Interviewer: The target is a DNA-binding protein, perhaps only one domain of it. Here are both starting sequences.
Target: MTNKKQQNKILLNIYAVLDRPANSFGTPIFLPNEAEAVRTFSRAVNAPNTILGLYPDDFVLCHLGTYDLLLGRFENLSLPKQILAARAVLNSVPVAPAPESEQGGETGEGVESND
Starting binder, 69 residues: DRMLIGYLVRARDPADLERKARAALEEAKIFVDPDEYVARPPPRARLLSPADAPSGESLYLVLITFVRR

Here is the predicted structure of the unmutated complex.
């Protein structure tokens, strides 16, 4: 048995933001892993003109389950798993520049960069 | 080497789907480093649920592929 990670599986993880006062979730986004979900959420929380940053105790990033791209099947967790609240990623650094210069790209993909 | 991002999109017709998928592509670019990744257009859409008449809107998963430069 080859130990390549799921050689025949293409899975996306399903994430959504819980709005606690509304007791509802926003539109889900499908991402490869939790690290990307946290990064996406953090950028949204810290971007200007976003309610996530204005009411950081109201929003919680959650993992809902997976979607198998090969089989077309959802597999939901029995309950949404709360990952972290917007308060936890709200950056109080005074000079938050444009969102383009995030220090991303640490992990998530086994890529070769030998060019 | 690739990175996939998926968005839920509701669309009334193919032109509406194309516009919304293009908007999703632009949003997805925020999440990748443009020096390391380039979008591989066009976005692909997979129908998840046909909409009830008379709304005419169907639900799609729009998949956006980025490839490493």
């Amino acid at each position: 048995m080859t130990n390549k990670k799921q050689q025949n599986k293409i899975l996306l993880n399903i994430y959504a933001v819980l709005d606690r006062p509304a007791n509802s979730f926003g539109t889900p986004i499908f991402l490869p892993n939790e690290a990307e979900a946290v990064r996406t959420f953090s950028r949204a929380v810290n971007a200007p003109n976003t309610i996530l940053g204005l009411y950081p105790d109201d929003f919680v990033l959650c993992h809902l389950g997976t979607y198998d791209l090969l089989l077309g099947r959802f597999e939901n967790l029995s309950l949404p798993k709360q990952i972290l609240a917007a308060r936890a990623v709200l950056n109080s650094v005074p000079v938050a520049p444009a969102p383009e210069s995030e220090q991303g790209g640490e992990t998530g993909e086994g890529v070769e960069s030998n060019d | 080497d690739r990175m996939l991002i998926g968005y839920l999109v509701r669309a009334r017709d193919p032109a509406d789907l194309e516009r919304k998928a293009r908007a999703a592509l632009e949003e997805a670019k925020i999440f990748v480093d443009p020096d390391e990744y380039v979008a591989r257009p066009p976005p692909r859409a997979r129908l998840l649920s046909p909409a009830d008449a008379p709304s005419g809107e169907s639900l799609y998963l729009v998949l956006i592929t980025f490839v490493r430069r």
How does this design sit?

Designer: Everything here is computed, not measured: the structures are models, and the binding outcomes are model predictions that experiments may not bear out. In the model, the binder's first strand lies along the target. Its Ile5, Tyr7 and Leu8 cover the target's Pro28, Ile29, Phe30 and Leu31, Gly6 pairs backbone to backbone with the target's Phe30, and Met3 rests on the target's Glu36. On the fourth strand, Leu61 covers Phe30 and Tyr67, and Leu63 meets Leu69. Arg46, on the third strand, hydrogen-bonds to the target's Tyr67 and to the backbone of Leu69. A helix adds Ile30 and Phe31 near the target's Thr40 and Arg43.

Interviewer: Start with Arg46→His. What becomes of that mutant?

Designer: It is disfavored by the calculation, so the parent sequence stays. Arg46 holds Tyr67 and the backbone of Leu69 while also lying against Leu69. With histidine, the model no longer settles on a trustworthy pose. Histidine is shorter and usually uncharged, which probably makes it a poor stand-in.

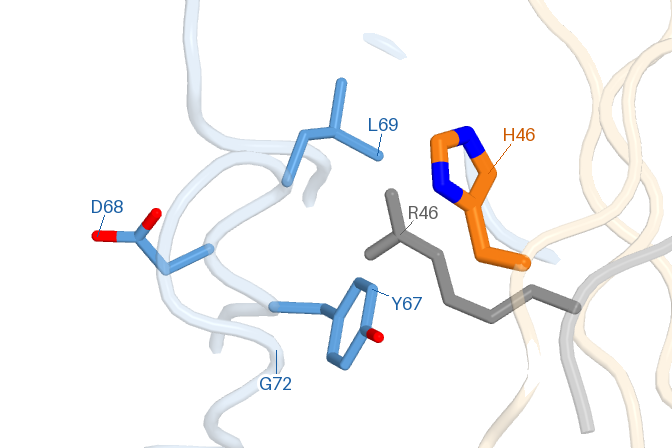
Arg46→His, with the old side chain in gray, the new one in orange and the target's Tyr67, Asp68, Leu69 and Gly72 in blue. Each close-up shows one of several predicted models, with close polar atoms joined by dashes; a bond that most other predictions lack is treated as absent in the text.

Interviewer: The next mutant carries two changes, Gly6→Trp on the first strand and Leu48→Val on the third. How does it rank?

Designer: This pair is disfavored by the calculation, and the parent sequence is kept. Gly6 pairs with the backbone of the target's Phe30, while Leu48 only grazes Tyr67 and Phe74. The new pose is too uncertain to read. Tryptophan's bulk beside that backbone pairing is a likely problem, but the two changes are never separated.

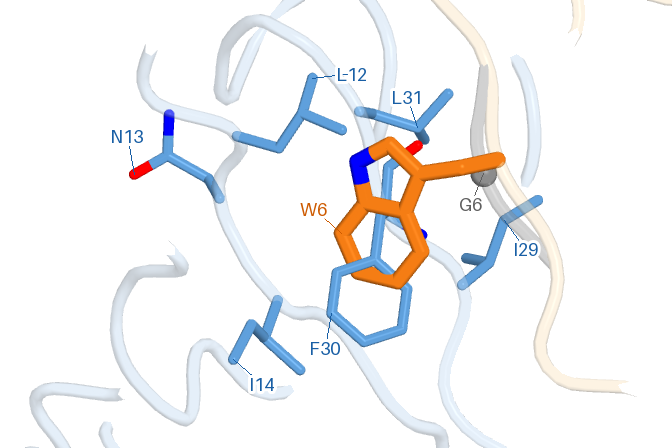
Gly6→Trp, laid onto the earlier design's pose, near the target's Leu12, Ile29, Phe30 and Leu31.

Interviewer: Back to position 46, now with an aromatic: Arg46→Tyr.

Designer: Disfavored by the calculation, again leaving the parent sequence in place. The arginine's hydrogen bonds to Tyr67 and to the backbone of Leu69 are what is at stake, and the model finds no reliable arrangement with tyrosine there. Tyrosine can hydrogen-bond, but it lacks arginine's positive charge, which may matter here.

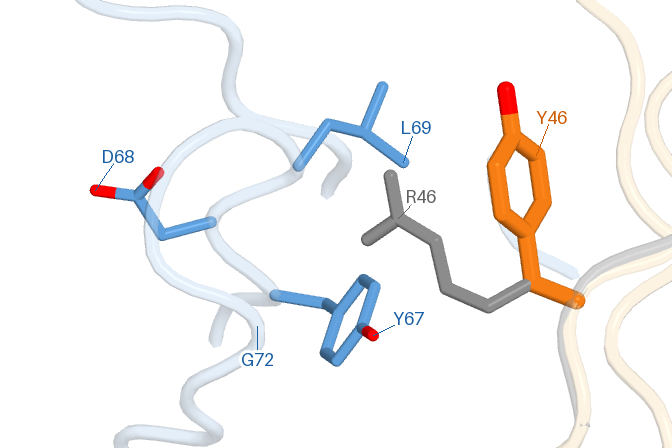
Arg46→Tyr, laid onto the earlier design's pose, near the target's Tyr67, Asp68, Leu69 and Gly72.

Interviewer: And Leu8→Tyr, at the end of the first strand's contact stretch?

Designer: The calculation disfavors this one, so Leu8 remains. Leucine lies against the target's Pro28 and Phe30, a greasy pairing. The tyrosine mutant gives no dependable pose, perhaps because a larger side chain with a polar hydroxyl fits less well there.

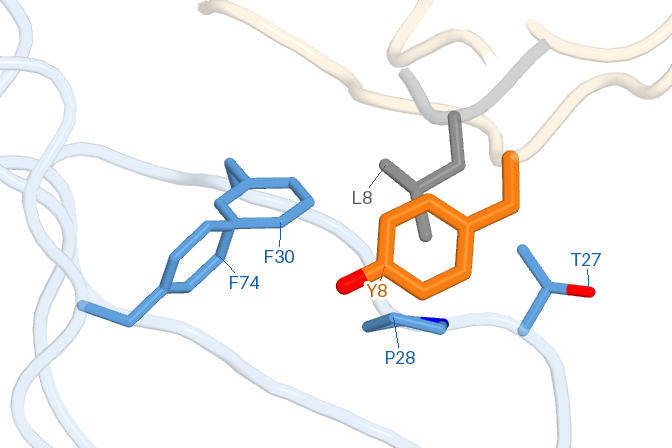
Leu8→Tyr beside the target's Thr27, Pro28, Phe30 and Phe74.

Interviewer: What about reversing the charge at position 46, with Arg46→Glu?

Designer: That is disfavored by the calculation too, and the parent sequence is unchanged. Arginine's contacts with Tyr67 and Leu69 cannot be traced in the mutant, whose placement is unsure. Glutamate is shorter and negative where arginine is long and positive, a plausible reason for the loss.

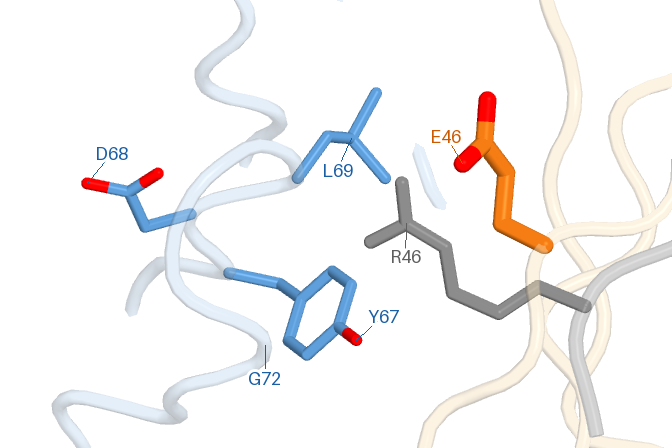
Arg46→Glu beside the target's Tyr67, Asp68, Leu69 and Gly72.

Interviewer: Now the start of the first strand: Met3→Leu.

Designer: It is neither favored nor disfavored by the calculation, so the parent sequence keeps its methionine. Met3 lies against the target's Glu36; Leu3 does the same and also touches Pro32. Both side chains are greasy and similar in size, which probably explains the tie.

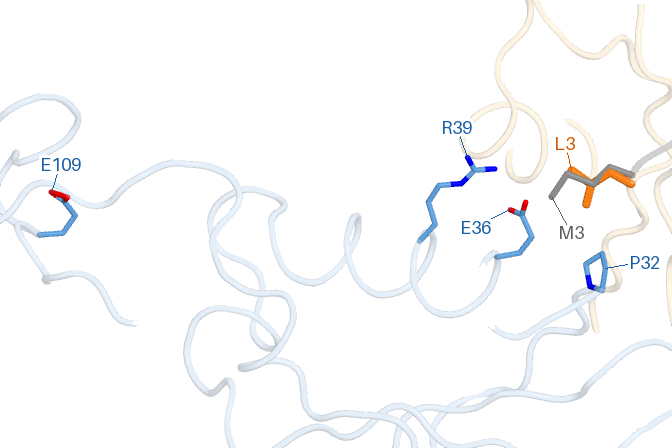
Met3→Leu near the target's Pro32, Glu36 and Arg39.

Interviewer: Another double mutant: Arg2→Trp and Arg68→His, on the first and fourth strands.

Designer: The calculation is indifferent to it, and the parent sequence carries on. Neither arginine holds the target steadily. Trp2 gains a contact with the target's Lys9, His68 gains nothing, and the whole pose shifts. One new touch seemingly buys little, though the shift blurs the comparison.

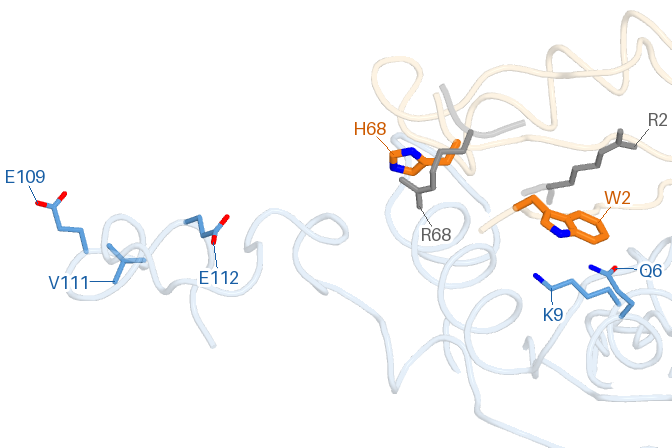
Arg2→Trp and Arg68→His, with the target's Gln6, Lys9, Glu109, Val111 and Glu112.

Interviewer: Next, Arg46→Ala together with Arg68→Phe.

Designer: The pair is disfavored by the calculation, so both arginines stay. Arg46 has the hydrogen bonds to Tyr67 and to Leu69's backbone; Arg68 has no steady contact. The mutant's pose is not dependable. Alanine has nothing to replace those side-chain bonds, a likely cost, but the phenylalanine could contribute as well.

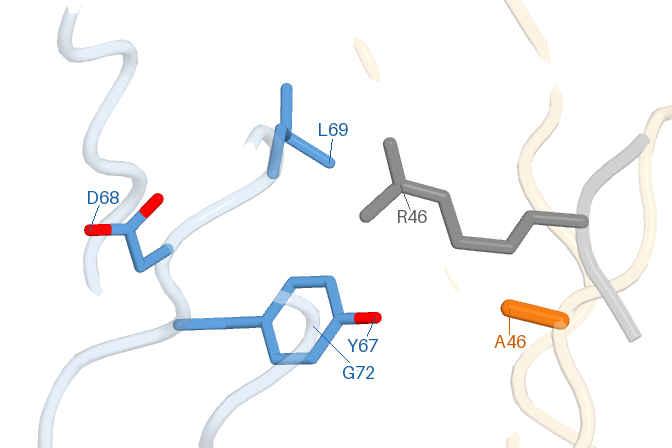
Arg46→Ala beside the target's Tyr67, Asp68, Leu69 and Gly72.

Interviewer: Then Ile5→Phe with Ile64→Pro, the second on the fourth strand.

Designer: Disfavored by the calculation; the parent sequence holds. Ile5 sits on the target's Ile29 and Leu31, whereas Ile64 has no steady contact with the target. The model is unsure where this mutant binds. Proline tends to disrupt strands, so it may be to blame, but the bulkier phenylalanine is not cleared.

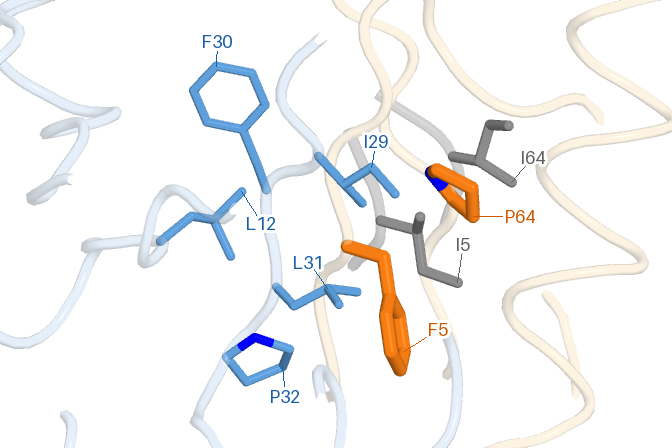
Ile5→Phe and Ile64→Pro, with the target's Leu12, Ile29, Phe30, Leu31 and Pro32.

Interviewer: Position 5 comes up again, this time with a near neighbor: Ile5→Leu plus Tyr7→Arg.

Designer: This mutant is strongly favored by the calculation and becomes the new parent sequence. Leu5 keeps the contacts with Ile29 and Leu31. Arg7 still lies on Ile29 and adds a hydrogen bond to the backbone of Pro28. Elsewhere, the binder's Glu36 forms a salt bridge with the target's Arg39, and Leu48 now rests on Tyr67. Arginine's long, polar side chain plausibly helps, but the two changes share the credit.

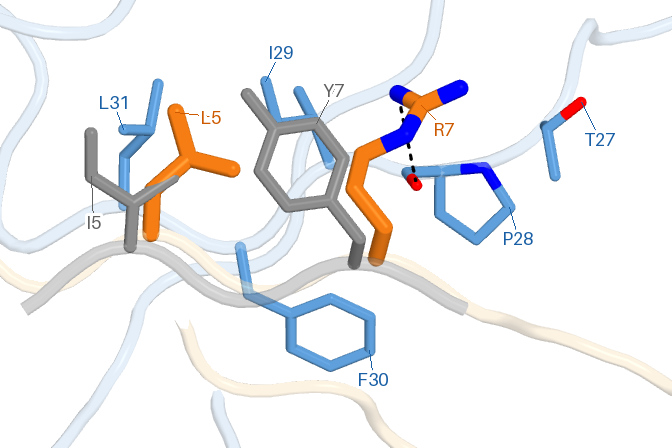
Ile5→Leu and Tyr7→Arg along the target's Thr27, Pro28, Ile29, Phe30 and Leu31.

Interviewer: On that new parent, Leu61→Arg puts a charge on the fourth strand. How does it fare?

Designer: It is strongly disfavored by the calculation, and Leu61 stays. The leucine covers the target's Phe30 and Tyr67; with arginine, no pose can be trusted. A charged side chain probably pays a price for sitting against such a greasy surface.

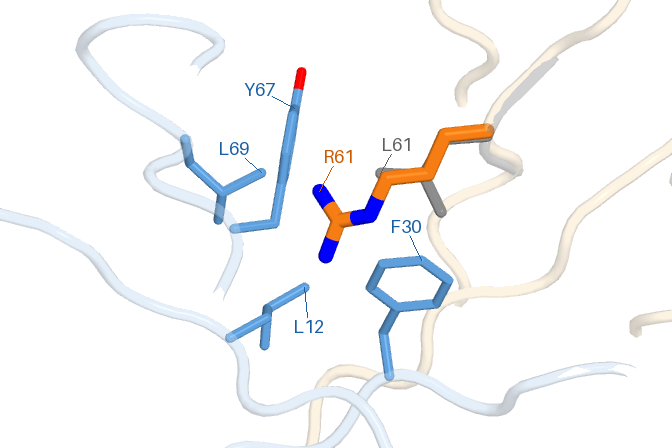
Leu61→Arg, laid onto the earlier design's pose, near the target's Leu12, Phe30, Tyr67 and Leu69.

Interviewer: Asp35→His lies in a loop. What does the model say?

Designer: It is favored by the calculation, and the histidine joins the parent sequence. The contacts don't say why: neither aspartate nor histidine touches the target steadily. The change does remove a negative charge, but linking that to the result would be a guess.

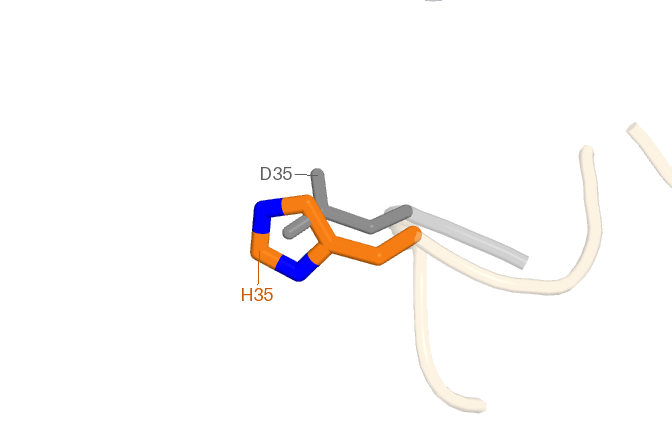
Asp35→His, with the old binder laid onto the new pose and no target residue close enough to be drawn.

Interviewer: Arg69→Lys changes the last residue but keeps its positive charge. And the result?

Designer: The calculation disfavors it, so Arg69 is retained. Neither side chain has a steady contact with the target. The one visible loss is elsewhere, where the binder's Tyr37 gives up its hydrogen bond to the target's Glu36. How a change at the chain's end would cause that is unclear.

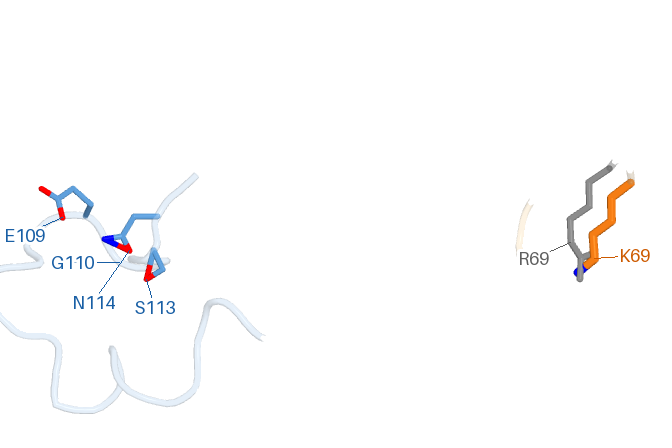
Arg69→Lys near the target's Glu109, Gly110, Ser113 and Asn114.

Interviewer: Now two contact positions at once: Met3→Asp and Arg46→Ala.

Designer: Together they are strongly disfavored by the calculation, and the parent sequence is untouched. Met3 rests on the target's Pro32 and Glu36, and Arg46 holds Tyr67 and Leu69. Neither set of contacts can be read with confidence in the mutant. Aspartate probably repels the negative Glu36, while alanine gives up arginine's bonds; their shares can't be divided.

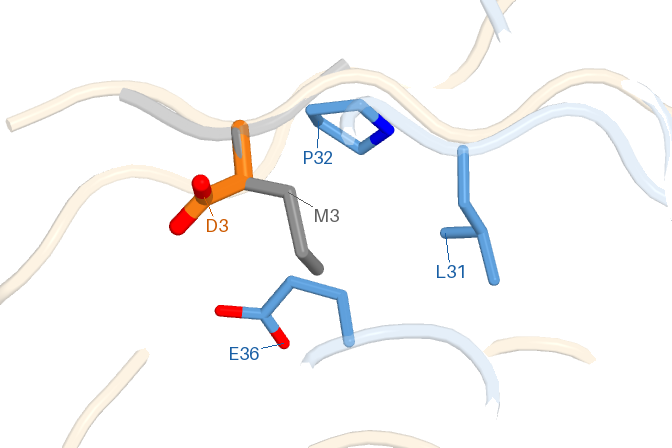
Met3→Asp, laid onto the earlier design's pose, near the target's Leu31, Pro32 and Glu36.

Interviewer: Arg7→Leu with Leu63→Tyr revisits the first strand. Where does that land?

Designer: Strongly disfavored by the calculation, which leaves Arg7 and Leu63 in place. Leu7 still lies on Ile29 but loses the hydrogen bond Arg7 makes to the target's Thr27. Tyr63 keeps the contact with Leu69, and Leu8 even gains one with Thr27. The lost polar contact is a reasonable suspect, but the tyrosine is not ruled out.

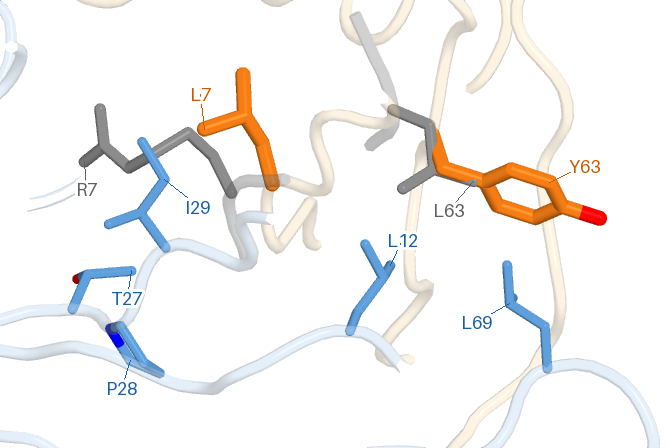
Arg7→Leu and Leu63→Tyr, with the target's Leu12, Thr27, Pro28, Ile29 and Leu69.

Interviewer: Tyrosine returns at position 46, paired with a second change: Arg46→Tyr and Arg68→Gln.

Designer: The pair is strongly disfavored by the calculation, so the parent sequence stands. Arg46 still bonds to Tyr67 and to Leu69's backbone there, while Arg68 has no steady contact. No reliable pose emerges for the mutant. Arg46→Tyr is disfavored by itself in the earlier parent, so it is likely part of the trouble here; what glutamine adds is unknown.

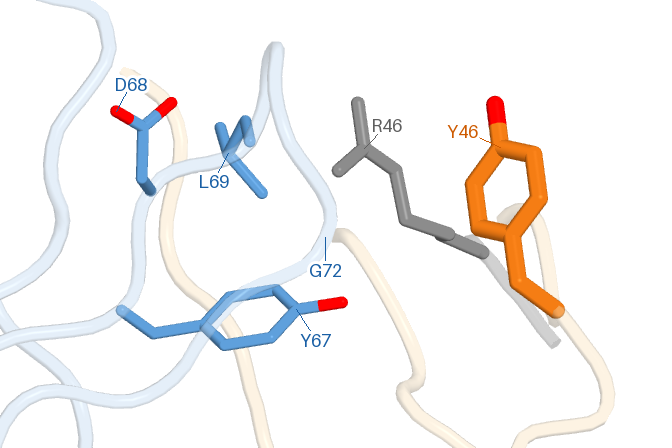
Arg46→Tyr beside the target's Tyr67, Asp68, Leu69 and Gly72.

Interviewer: And on the helix, Phe31→Tyr?

Designer: It is favored by the calculation and enters the parent sequence. Phe31 lies against the target's Thr40 and Ala44. Tyr31 keeps Ala44, drops Thr40, and makes a hydrogen bond to Arg43 through its backbone. That bond is not the new hydroxyl's doing, and the pose shifts, so the cause stays open.

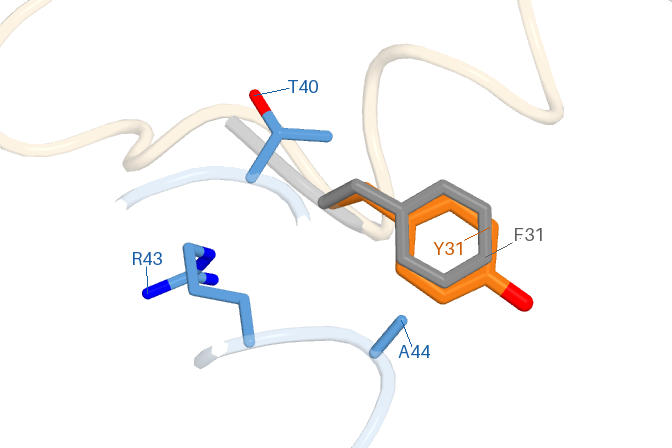
Phe31→Tyr near the target's Thr40, Arg43 and Ala44.

Interviewer: Which sequence stands at the end?

Designer: The last parent, carrying Ile5→Leu, Tyr7→Arg, Phe31→Tyr and Asp35→His. It is strongly favored by the calculation over the starting design, and its modelled interface is confident.
Final binder: DRMLLGRLVRARDPADLERKARAALEEAKIYVDPHEYVARPPPRARLLSPADAPSGESLYLVLITFVRR

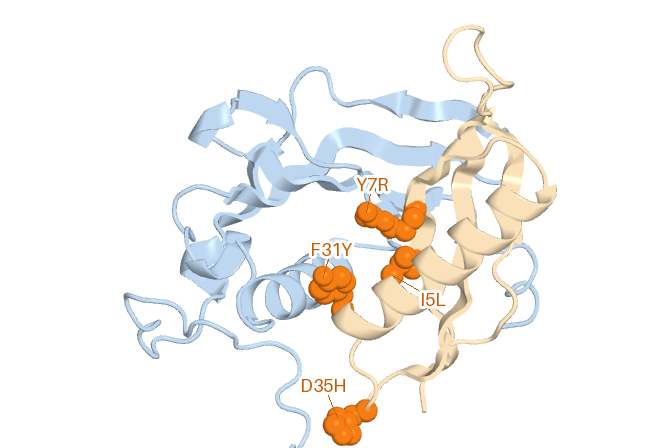
The whole final complex, with the target in pale blue, the binder in pale orange and the side chains that differ from the start as orange spheres.

Interviewer: So what does this target want from a binder?

Designer: The predictions favor a largely greasy first strand against the target's Pro28 to Pro32. Leucine suits positions 5 and 8, and position 3 accepts methionine or leucine. Gly6 is best left small, though its only test came with a second change. At position 7, arginine reaches Thr27 and the backbone of Pro28 while covering Ile29, but it too was tested only in pairs.

On the third strand, Arg46 is the clearest requirement: histidine, tyrosine and glutamate each fare worse alone in the model, and alanine does so in company. On the fourth, Leu61 should stay greasy against Phe30 and Tyr67, and Leu63 already serves Leu69 well.

Around the target's helix, the final model pairs the binder's Asp33 with Arg43 and its Glu36 with Arg39, so acidic side chains look suitable there, though neither was varied. Tyrosine is preferred at 31 and histidine at 35, for reasons the contacts leave unsettled. What the predictions advise against is a charge in place of Leu61, a tyrosine at position 8, and any trade of Arg46.